Biochemist: What are the target and the starting design?

Structural biologist: The target is an acylphosphatase from the Terrabacteria group, and the binder is a nanobody, numbered sequentially rather than by an antibody scheme. All structures and binding effects here are computed predictions, not laboratory measurements.

Target: MRYKVRFEGIVQGVGFRYEVYQIATQLKLTGWVRNEMDGSVLCEVQGTNKKIEYLINHLYQVPRFQIDSVIKEEIPIKNESSFRMAN

Starting nanobody: QVQLVESGGGLVQTGGSLRLSCAASGRTDDILIMGWFRQAPGKEREFVSSIILINGRTFYANSVKGRFTISRDNAKNTVYLQMNSLKAEDTAVYYCAARDPYGPSPRDESGYKYWGQGTQVTVSS

Backbone model:
Amino acid sequence: MRYKVRFEGIVQGVGFRYEVYQIATQLKLTGWVRNEMDGSVLCEVQGTNKKIEYLINHLYQVPRFQIDSVIKEEIPIKNESSFRMAN
Amino acid sequence: QVQLVESGGGLVQTGGSLRLSCAASGRTDDILIMGWFRQAPGKEREFVSSIILINGRTFYANSVKGRFTISRDNAKNTVYLQMNSLKAEDTAVYYCAARDPYGPSPRDESGYKYWGQGTQVTVSS
């Protein structure tokens, strides 16, 4: 499955993108994460639902992140080999 | 396949206290957020409080902030609402609700998938 995920809250300037990148890479998920101009973080993530749920639950457990909403939308699969931080 | 059972409602005088409990059972592995909503006679159901189970972060309606405290016991799959300094306006049926991590704010009723039967709280002068 591949999802577009928007995180809202105190999620910029707190190491959020880097944490997503580290955990997604460890889980061998593919996709990307970036900061948005409105203060949200946007992510495309592809892998098993179990690994994606693990990533989301991990991010809730990082005390410096304050996640207020997580909007998830299923999108078409892409053929990628890694997870990256996008500029 | 999640069941929520509220308890602890009753009759109390203005200025008094009550503690509500909500025990979750069944397939609770998807549940990350639990909360309380209330409905007074003739009114729409309204948000009271919620808690993110995994990290303990809490949310409160302005009308109850400072008087009500939500807490959790993850070992018992249970959340509590400690209600202090009760007022006549707090009289309502209180519903426990639960949801997964995805969707709008934990304050937003539309994000909640599972609901209890409700417990009556009556505050008399």
């Amino acid at each position: 499955m591949r999802y577009k995920v928007r995180f809202e809250g105190i999620v910029q300037g707190v190491g959020f993108r880097y944490e997503v990148y580290q955990i997604a890479t460890q889980l061998k998920l593919t996709g990307w994460v970036r900061n948005e101009m409105d203060g949200s973080v946007l992510c495309e993530v592809q892998g098993t639902n179990k690994k994606i749920e693990y990533l989301i639950n991990h991010l809730y457990q990082v005390p410096r992140f304050q996640i207020d909403s997580v909007i998830k939308e299923e999108i078409p699969i892409k053929n990628e080999s890694s997870f990256r931080m996008a500029n | 396949q999640v069941q929520l059972v509220e308890s602890g409602g009753g009759l109390v005088q203005t200025g008094g206290s009550l503690r509500l409990s909500c025990a979750a059972s069944g397939r609770t592995d998807d549940i990350l957020i639990m909360g309380w909503f209330r409905q007074a006679p003739g009114k729409e159901r309204e948000f009271v409080s919620s808690i993110i189970l995994i990290n303990g972060r809490t949310f409160y309606a302005n009308s109850v902030k400072g008087r009500f405290t939500i807490s959790r016991d993850n070992a018992k799959n249970t959340v509590y609402l400690q209600m202090n300094s009760l007022k006549a306006e707090d009289t309502a049926v209180y519903y426990c609700a639960a949801r997964d991590p995805y969707g709008p704010s934990p304050r937003d009723e539309s994000g909640y998938k599972y609901w209890g039967q409700g417990t009556q709280v009556t505050v008399s002068s």

Biochemist: How does it sit?

Structural biologist: Across a helix and a strand. The nanobody's Leu32 in CDR1, Ile52 and Ile54 in CDR2, and Pro101 in CDR3 gather around the target's helical Tyr60. Along the strand, binder Gly103 pairs backbones with target Val70, and binder Arg57 forms a salt bridge with Asp68. Each step edits the parent sequence, meaning the best design so far.

Biochemist: What happens with N55G and P101L?

Structural biologist: The pair ranks better and becomes the parent sequence. Pro101 contacted only the target's Tyr60, whereas Leu101 lies against Glu53, Ile56, Asn57 and Tyr60. Gly55 gives up asparagine's hydrogen bond to the Tyr60 backbone, but the pose shifts and binder Arg57 bonds there instead. Broader helix coverage plausibly helps, though this step cannot separate the edits.

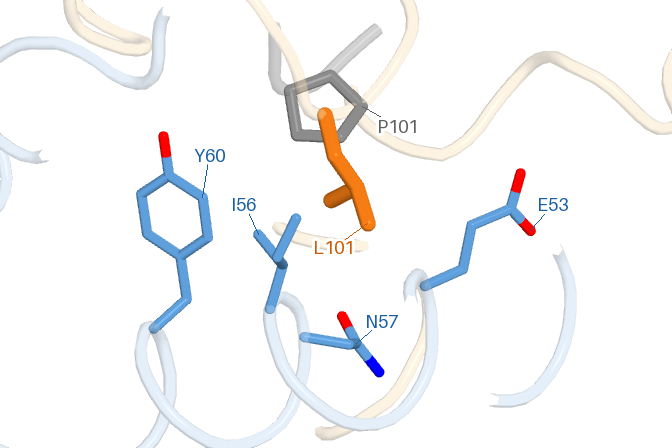
P101L beside target Glu53, Ile56, Asn57 and Tyr60, with the old side chain gray, the new one orange and target residues blue. The close-ups each come from a single predicted structure, whose polar contacts are dashed; some don't hold up in repeat predictions, and the text doesn't count them.

Biochemist: What about F59L, in CDR2?

Structural biologist: It is predicted to be harmful and is dropped. Phe59 only grazes the target's Tyr60, and leucine makes no lasting contact. So marginal a loss does not readily explain the result.

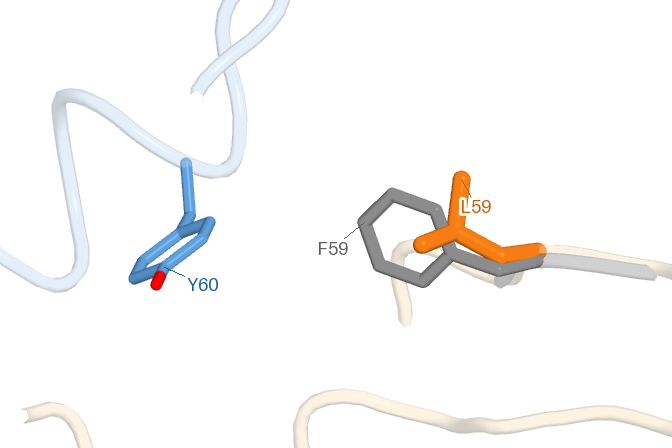
F59L with target Tyr60.

Biochemist: And L101A?

Structural biologist: Predicted affinity falls, so leucine stays. Alanine's backbone hydrogen-bonds to the target's Tyr60, but its methyl group cannot reproduce leucine's packing from Glu53 to Tyr60. This suggests the leucine side chain contributes in its own right.

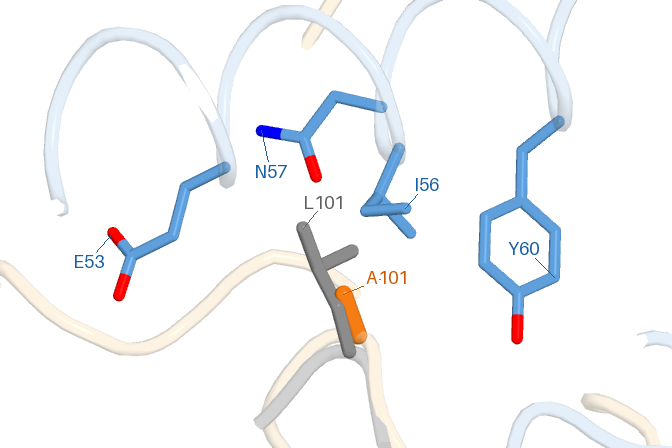
L101A with target Glu53, Ile56, Asn57 and Tyr60.

Biochemist: How do G55R and G103N fare together?

Structural biologist: They rank far worse and are discarded. Gly55 brushed the target's Gln61 and Gly103 paired with Val70, but the variant has no reliable placement. Either new side chain might crowd the interface or strain a loop shape that glycine permits.

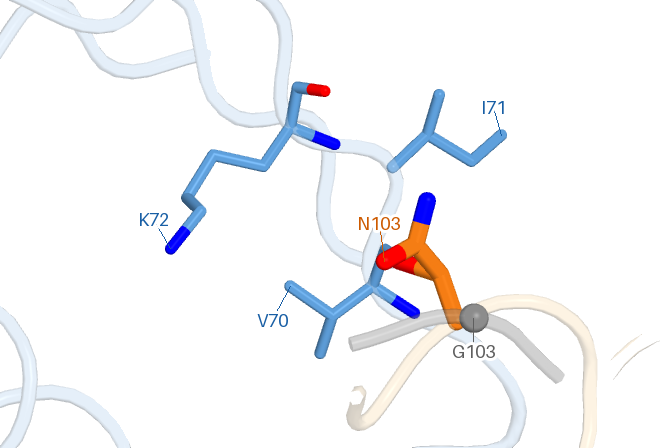
G103N with target Val70, Ile71 and Lys72.

Biochemist: What does I52S do?

Structural biologist: The predicted effect is strongly negative, and the parent sequence stands. Ile52 rested on the target's Tyr60, and with serine the binding geometry becomes uncertain. A small polar group is probably a poor replacement for hydrocarbon against that ring.

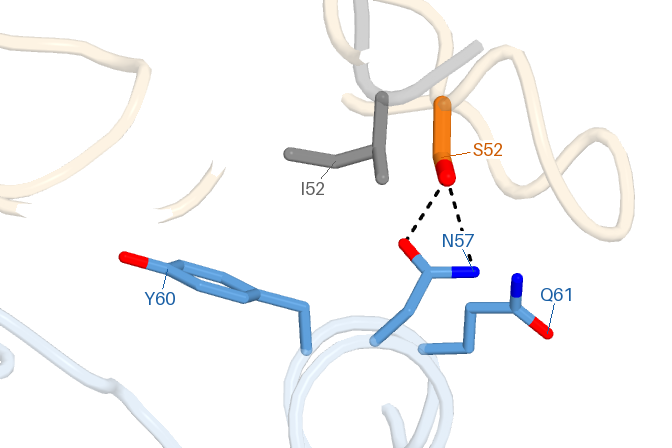
I52S with target Asn57, Tyr60 and Gln61.

Biochemist: And I54R, in the same loop?

Structural biologist: It is predicted to be helpful and is carried forward. Ile54 packed against the target's Asn57 and hydrogen-bonded to Gln61 through its backbone. Arg54 loses that packing, but its backbone bonds to both amides. A polar residue may suit this polar patch, although no salt bridge appears to implicate the charge.

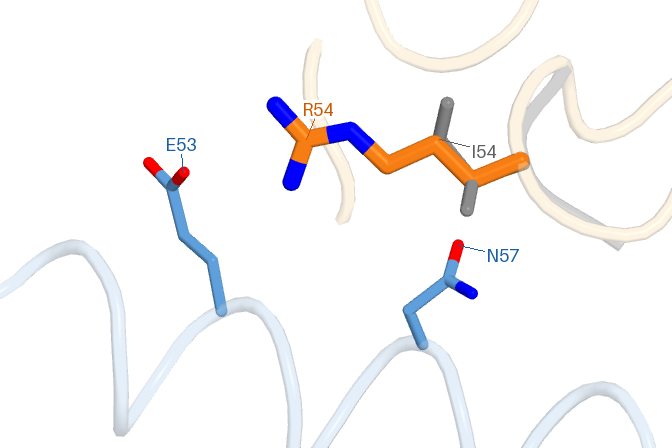
I54R with target Glu53 and Asn57.

Biochemist: What comes of Y102L, in CDR3?

Structural biologist: Predicted affinity falls sharply, so tyrosine stays. Tyr102 spans the target's Ile56 on the helix and Val70 and Lys72 on the strand. With leucine, the nanobody cannot be positioned with confidence. Bridging the two presumably takes the ring's reach and flat surface.

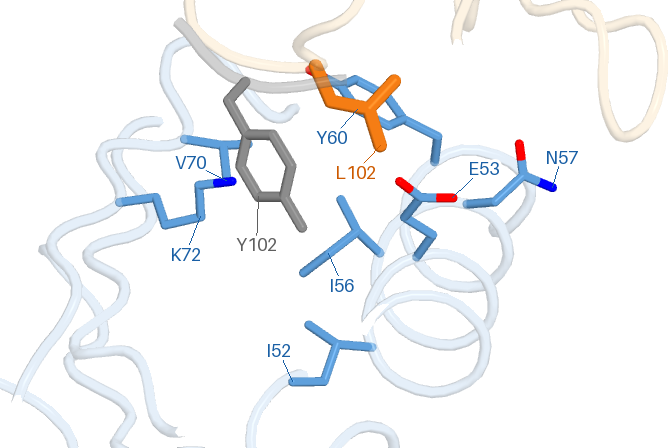
Y102L laid onto the earlier pose, with target Ile52, Glu53, Ile56, Asn57, Tyr60, Val70 and Lys72.

Biochemist: How about I52L?

Structural biologist: It ranks better and joins the parent sequence. Leucine keeps isoleucine's contact with the target's Tyr60 and adds Gln61. Unlike serine, it preserves the hydrophobic bulk, and branching farther from the backbone seems to fit this helical turn more closely.

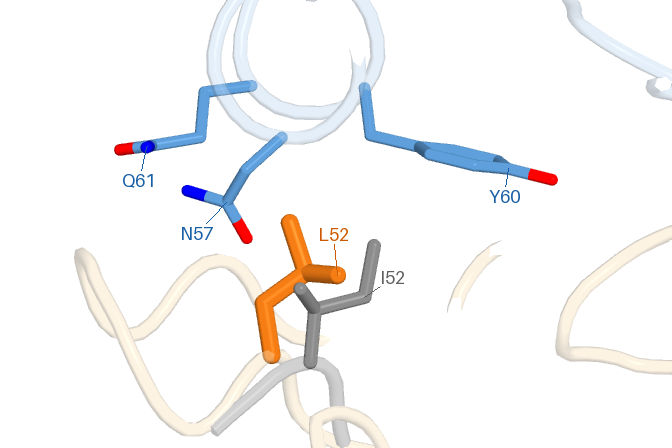
I52L with target Asn57, Tyr60 and Gln61.

Biochemist: And G55Y?

Structural biologist: It is predicted to be very harmful, so glycine remains. Where glycine hardly met the target's Gln61, tyrosine presses on both Asn57 and Gln61. However, binder Arg54 loses its backbone hydrogen bonds to those same residues. The ring apparently gains its contacts at the expense of more useful ones.

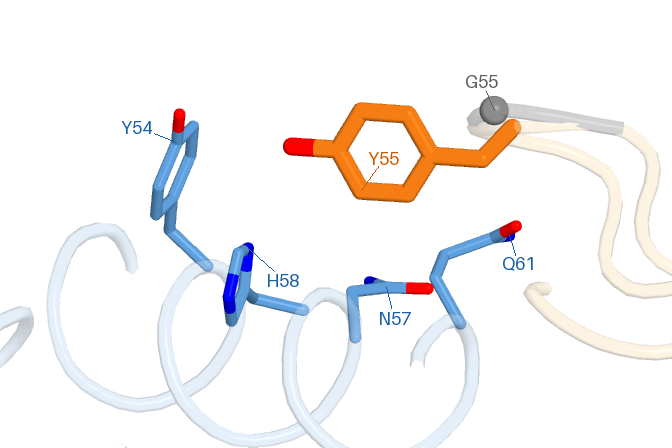
G55Y with target Tyr54, Asn57, His58 and Gln61.

Biochemist: What of S105T with P106K?

Structural biologist: The pair ranks much worse and is set aside. Ser105 lay against the target's Asp68, backbone bonded to backbone, and Pro106 rested on Tyr60. The variant yields no dependable pose. Threonine's branching or the loss of proline's rigid ring could each disturb CDR3.

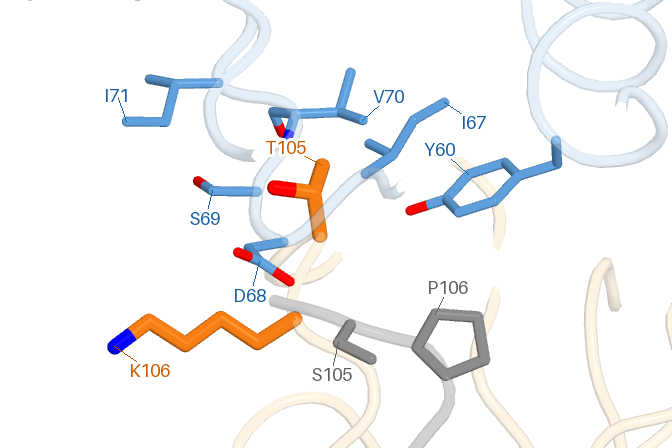
S105T and P106K laid onto the earlier pose, with target Tyr60, Ile67, Asp68, Ser69, Val70 and Ile71.

Biochemist: And L32Y with L52S?

Structural biologist: Predicted affinity falls steeply, and neither is kept. Leu32's packing on the target's Glu53 becomes a hydrogen bond from tyrosine. Ser52 bonds to Asn57 but loses leucine's hold on Tyr60 and Gln61. The new bonds seem poor compensation for the packing. Serine is suspect given its earlier result, while tyrosine cannot be judged separately.

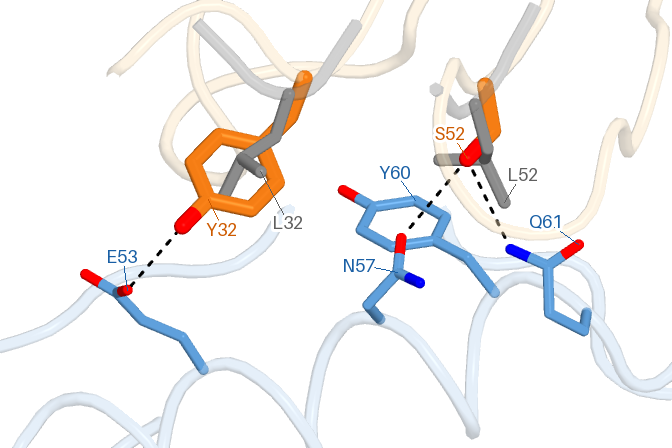
L52S and L32Y with target Glu53, Asn57, Tyr60 and Gln61.

Biochemist: What about L32F with P104G?

Structural biologist: The predicted effect is positive, and both enter the parent sequence. Phe32 lies against the target's Glu53 as leucine did, and Gly104, like proline, only skims Tyr60, Asp68 and Ser69. The differences are nearby: binder Ile33 now packs against Tyr60, Leu52 against Asn57, and Arg57 against Pro63. Binder Asp30 also no longer sits close to the like-charged Glu53. The loops may settle better, through either edit or both.

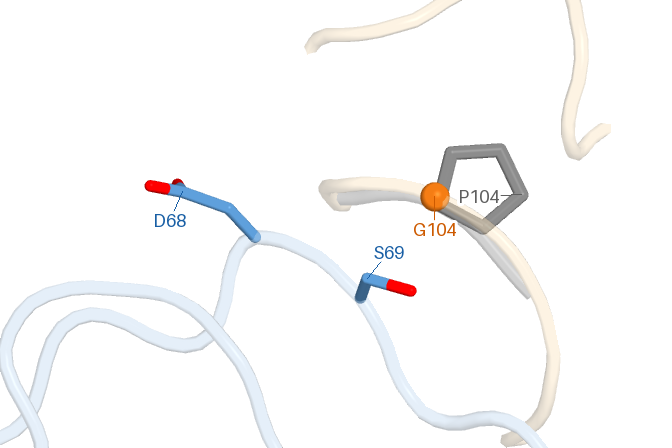
P104G with target Asp68 and Ser69.

Biochemist: How do F32M and L101P do?

Structural biologist: They rank far worse, leaving the parent sequence unchanged. Met32 contacts the target's Asn57 instead of Glu53. Pro101 keeps Glu53, Ile56 and the backbone bond to Tyr60, but loses leucine's packing on Asn57 and Tyr60. Binder Ile33 and Leu52 lose their recent gains, and Asp30 approaches Glu53 again. Both edits may loosen the fit along the helix.

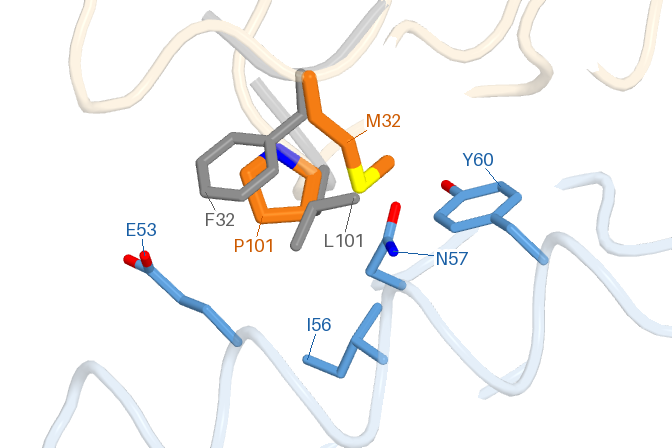
L101P and F32M with target Glu53, Ile56, Asn57 and Tyr60.

Biochemist: And G103Y?

Structural biologist: Its predicted effect is strongly negative, so it is dropped. Glycine paired with the backbone of the target's Val70, whereas tyrosine leaves no trustworthy arrangement. This fits the earlier variant containing Asn103: so close to the strand, there may be little room for a side chain.

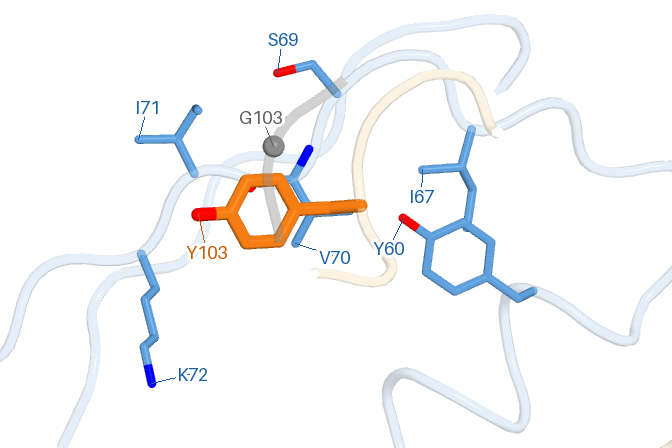
G103Y laid onto the earlier pose, with target Tyr60, Ile67, Ser69, Val70, Ile71 and Lys72.

Biochemist: What happens with F32M and L101M?

Structural biologist: They are predicted to be very harmful and are not retained. Met101 reproduces leucine's contacts, but Met32 scarcely reaches the target's Glu53. Again binder Ile33 loses Tyr60, Leu52 loses Asn57, and Asp30 nears Glu53. That pattern in both Met32 variants suggests the phenylalanine ring supports its neighbors, though F32M never appears alone.

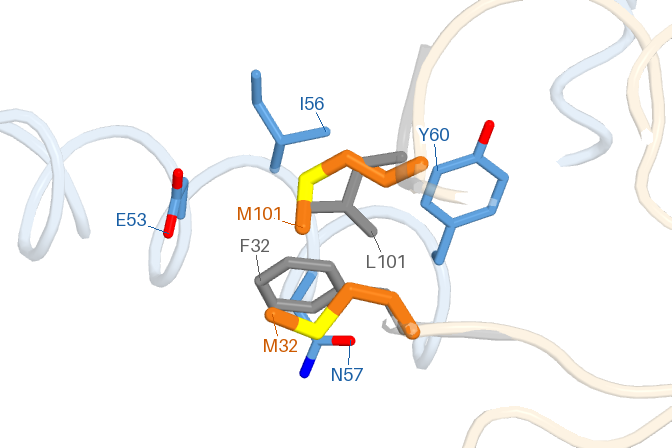
L101M and F32M with target Glu53, Ile56, Asn57 and Tyr60.

Biochemist: And R54G with G104L?

Structural biologist: Predicted affinity falls a long way, so the parent sequence stands. Gly54 keeps arginine's backbone bond to the target's Asn57 but loses the one to Gln61. Leu104 makes the same glancing contacts as glycine, while binder Ile33 and Arg57 lose their packing on Tyr60 and Pro63. A floppier CDR2 or a reshaped CDR3 could be responsible.

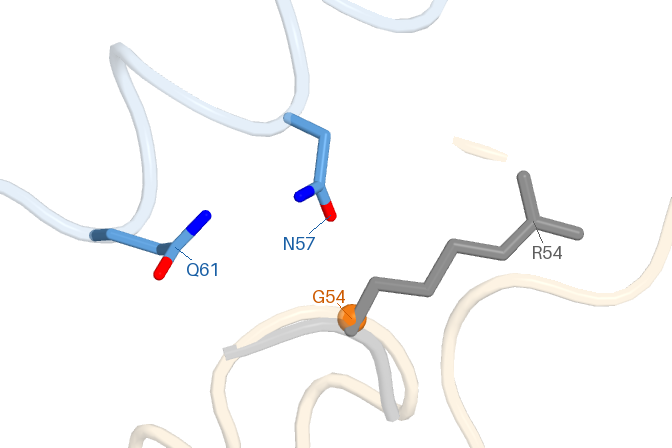
R54G with target Asn57 and Gln61.

Biochemist: Which design is best overall?

Structural biologist: The one carrying L32F, I52L, I54R, N55G, P101L and P104G. It ranks far better than the start, and its interface is predicted with confidence.

Final nanobody: QVQLVESGGGLVQTGGSLRLSCAASGRTDDIFIMGWFRQAPGKEREFVSSILLRGGRTFYANSVKGRFTISRDNAKNTVYLQMNSLKAEDTAVYYCAARDLYGGSPRDESGYKYWGQGTQVTVSS

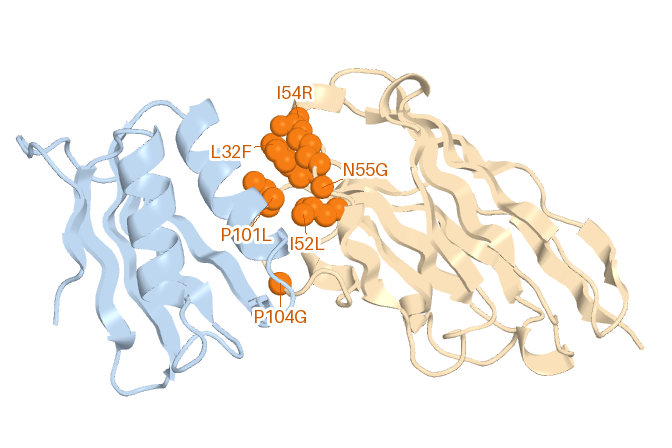
The final complex, with the target pale blue, the binder pale orange and side chains that differ from the start as orange spheres.

Biochemist: So what does this target want from a binder?

Structural biologist: The predictions favor hydrophobic packing around the target's Tyr60, from binder Leu52 and Leu101, joined by Ile33 and Pro106. Tyr102 bridges helix and strand, and Phe32 covers Glu53, although its benefit is seen only together with Gly104.

Hydrogen bonding relies heavily on backbones. Binder Gly103 and Ser105 pair with the target's Val70 and Asp68, and the backbone of Arg54 bonds to Asn57 and Gln61. Binder Arg57 reaches the target backbone at Tyr60, Val62, Pro63 and Phe65.

The predictions argue against bulky side chains at binder positions 55 and 103, serine at 52, alanine at 101, and leucine in place of Phe59 or Tyr102. They disfavor changing Ser105 and Pro106 together and, more tentatively, methionine at 32 or bringing Asp30 near the target's Glu53.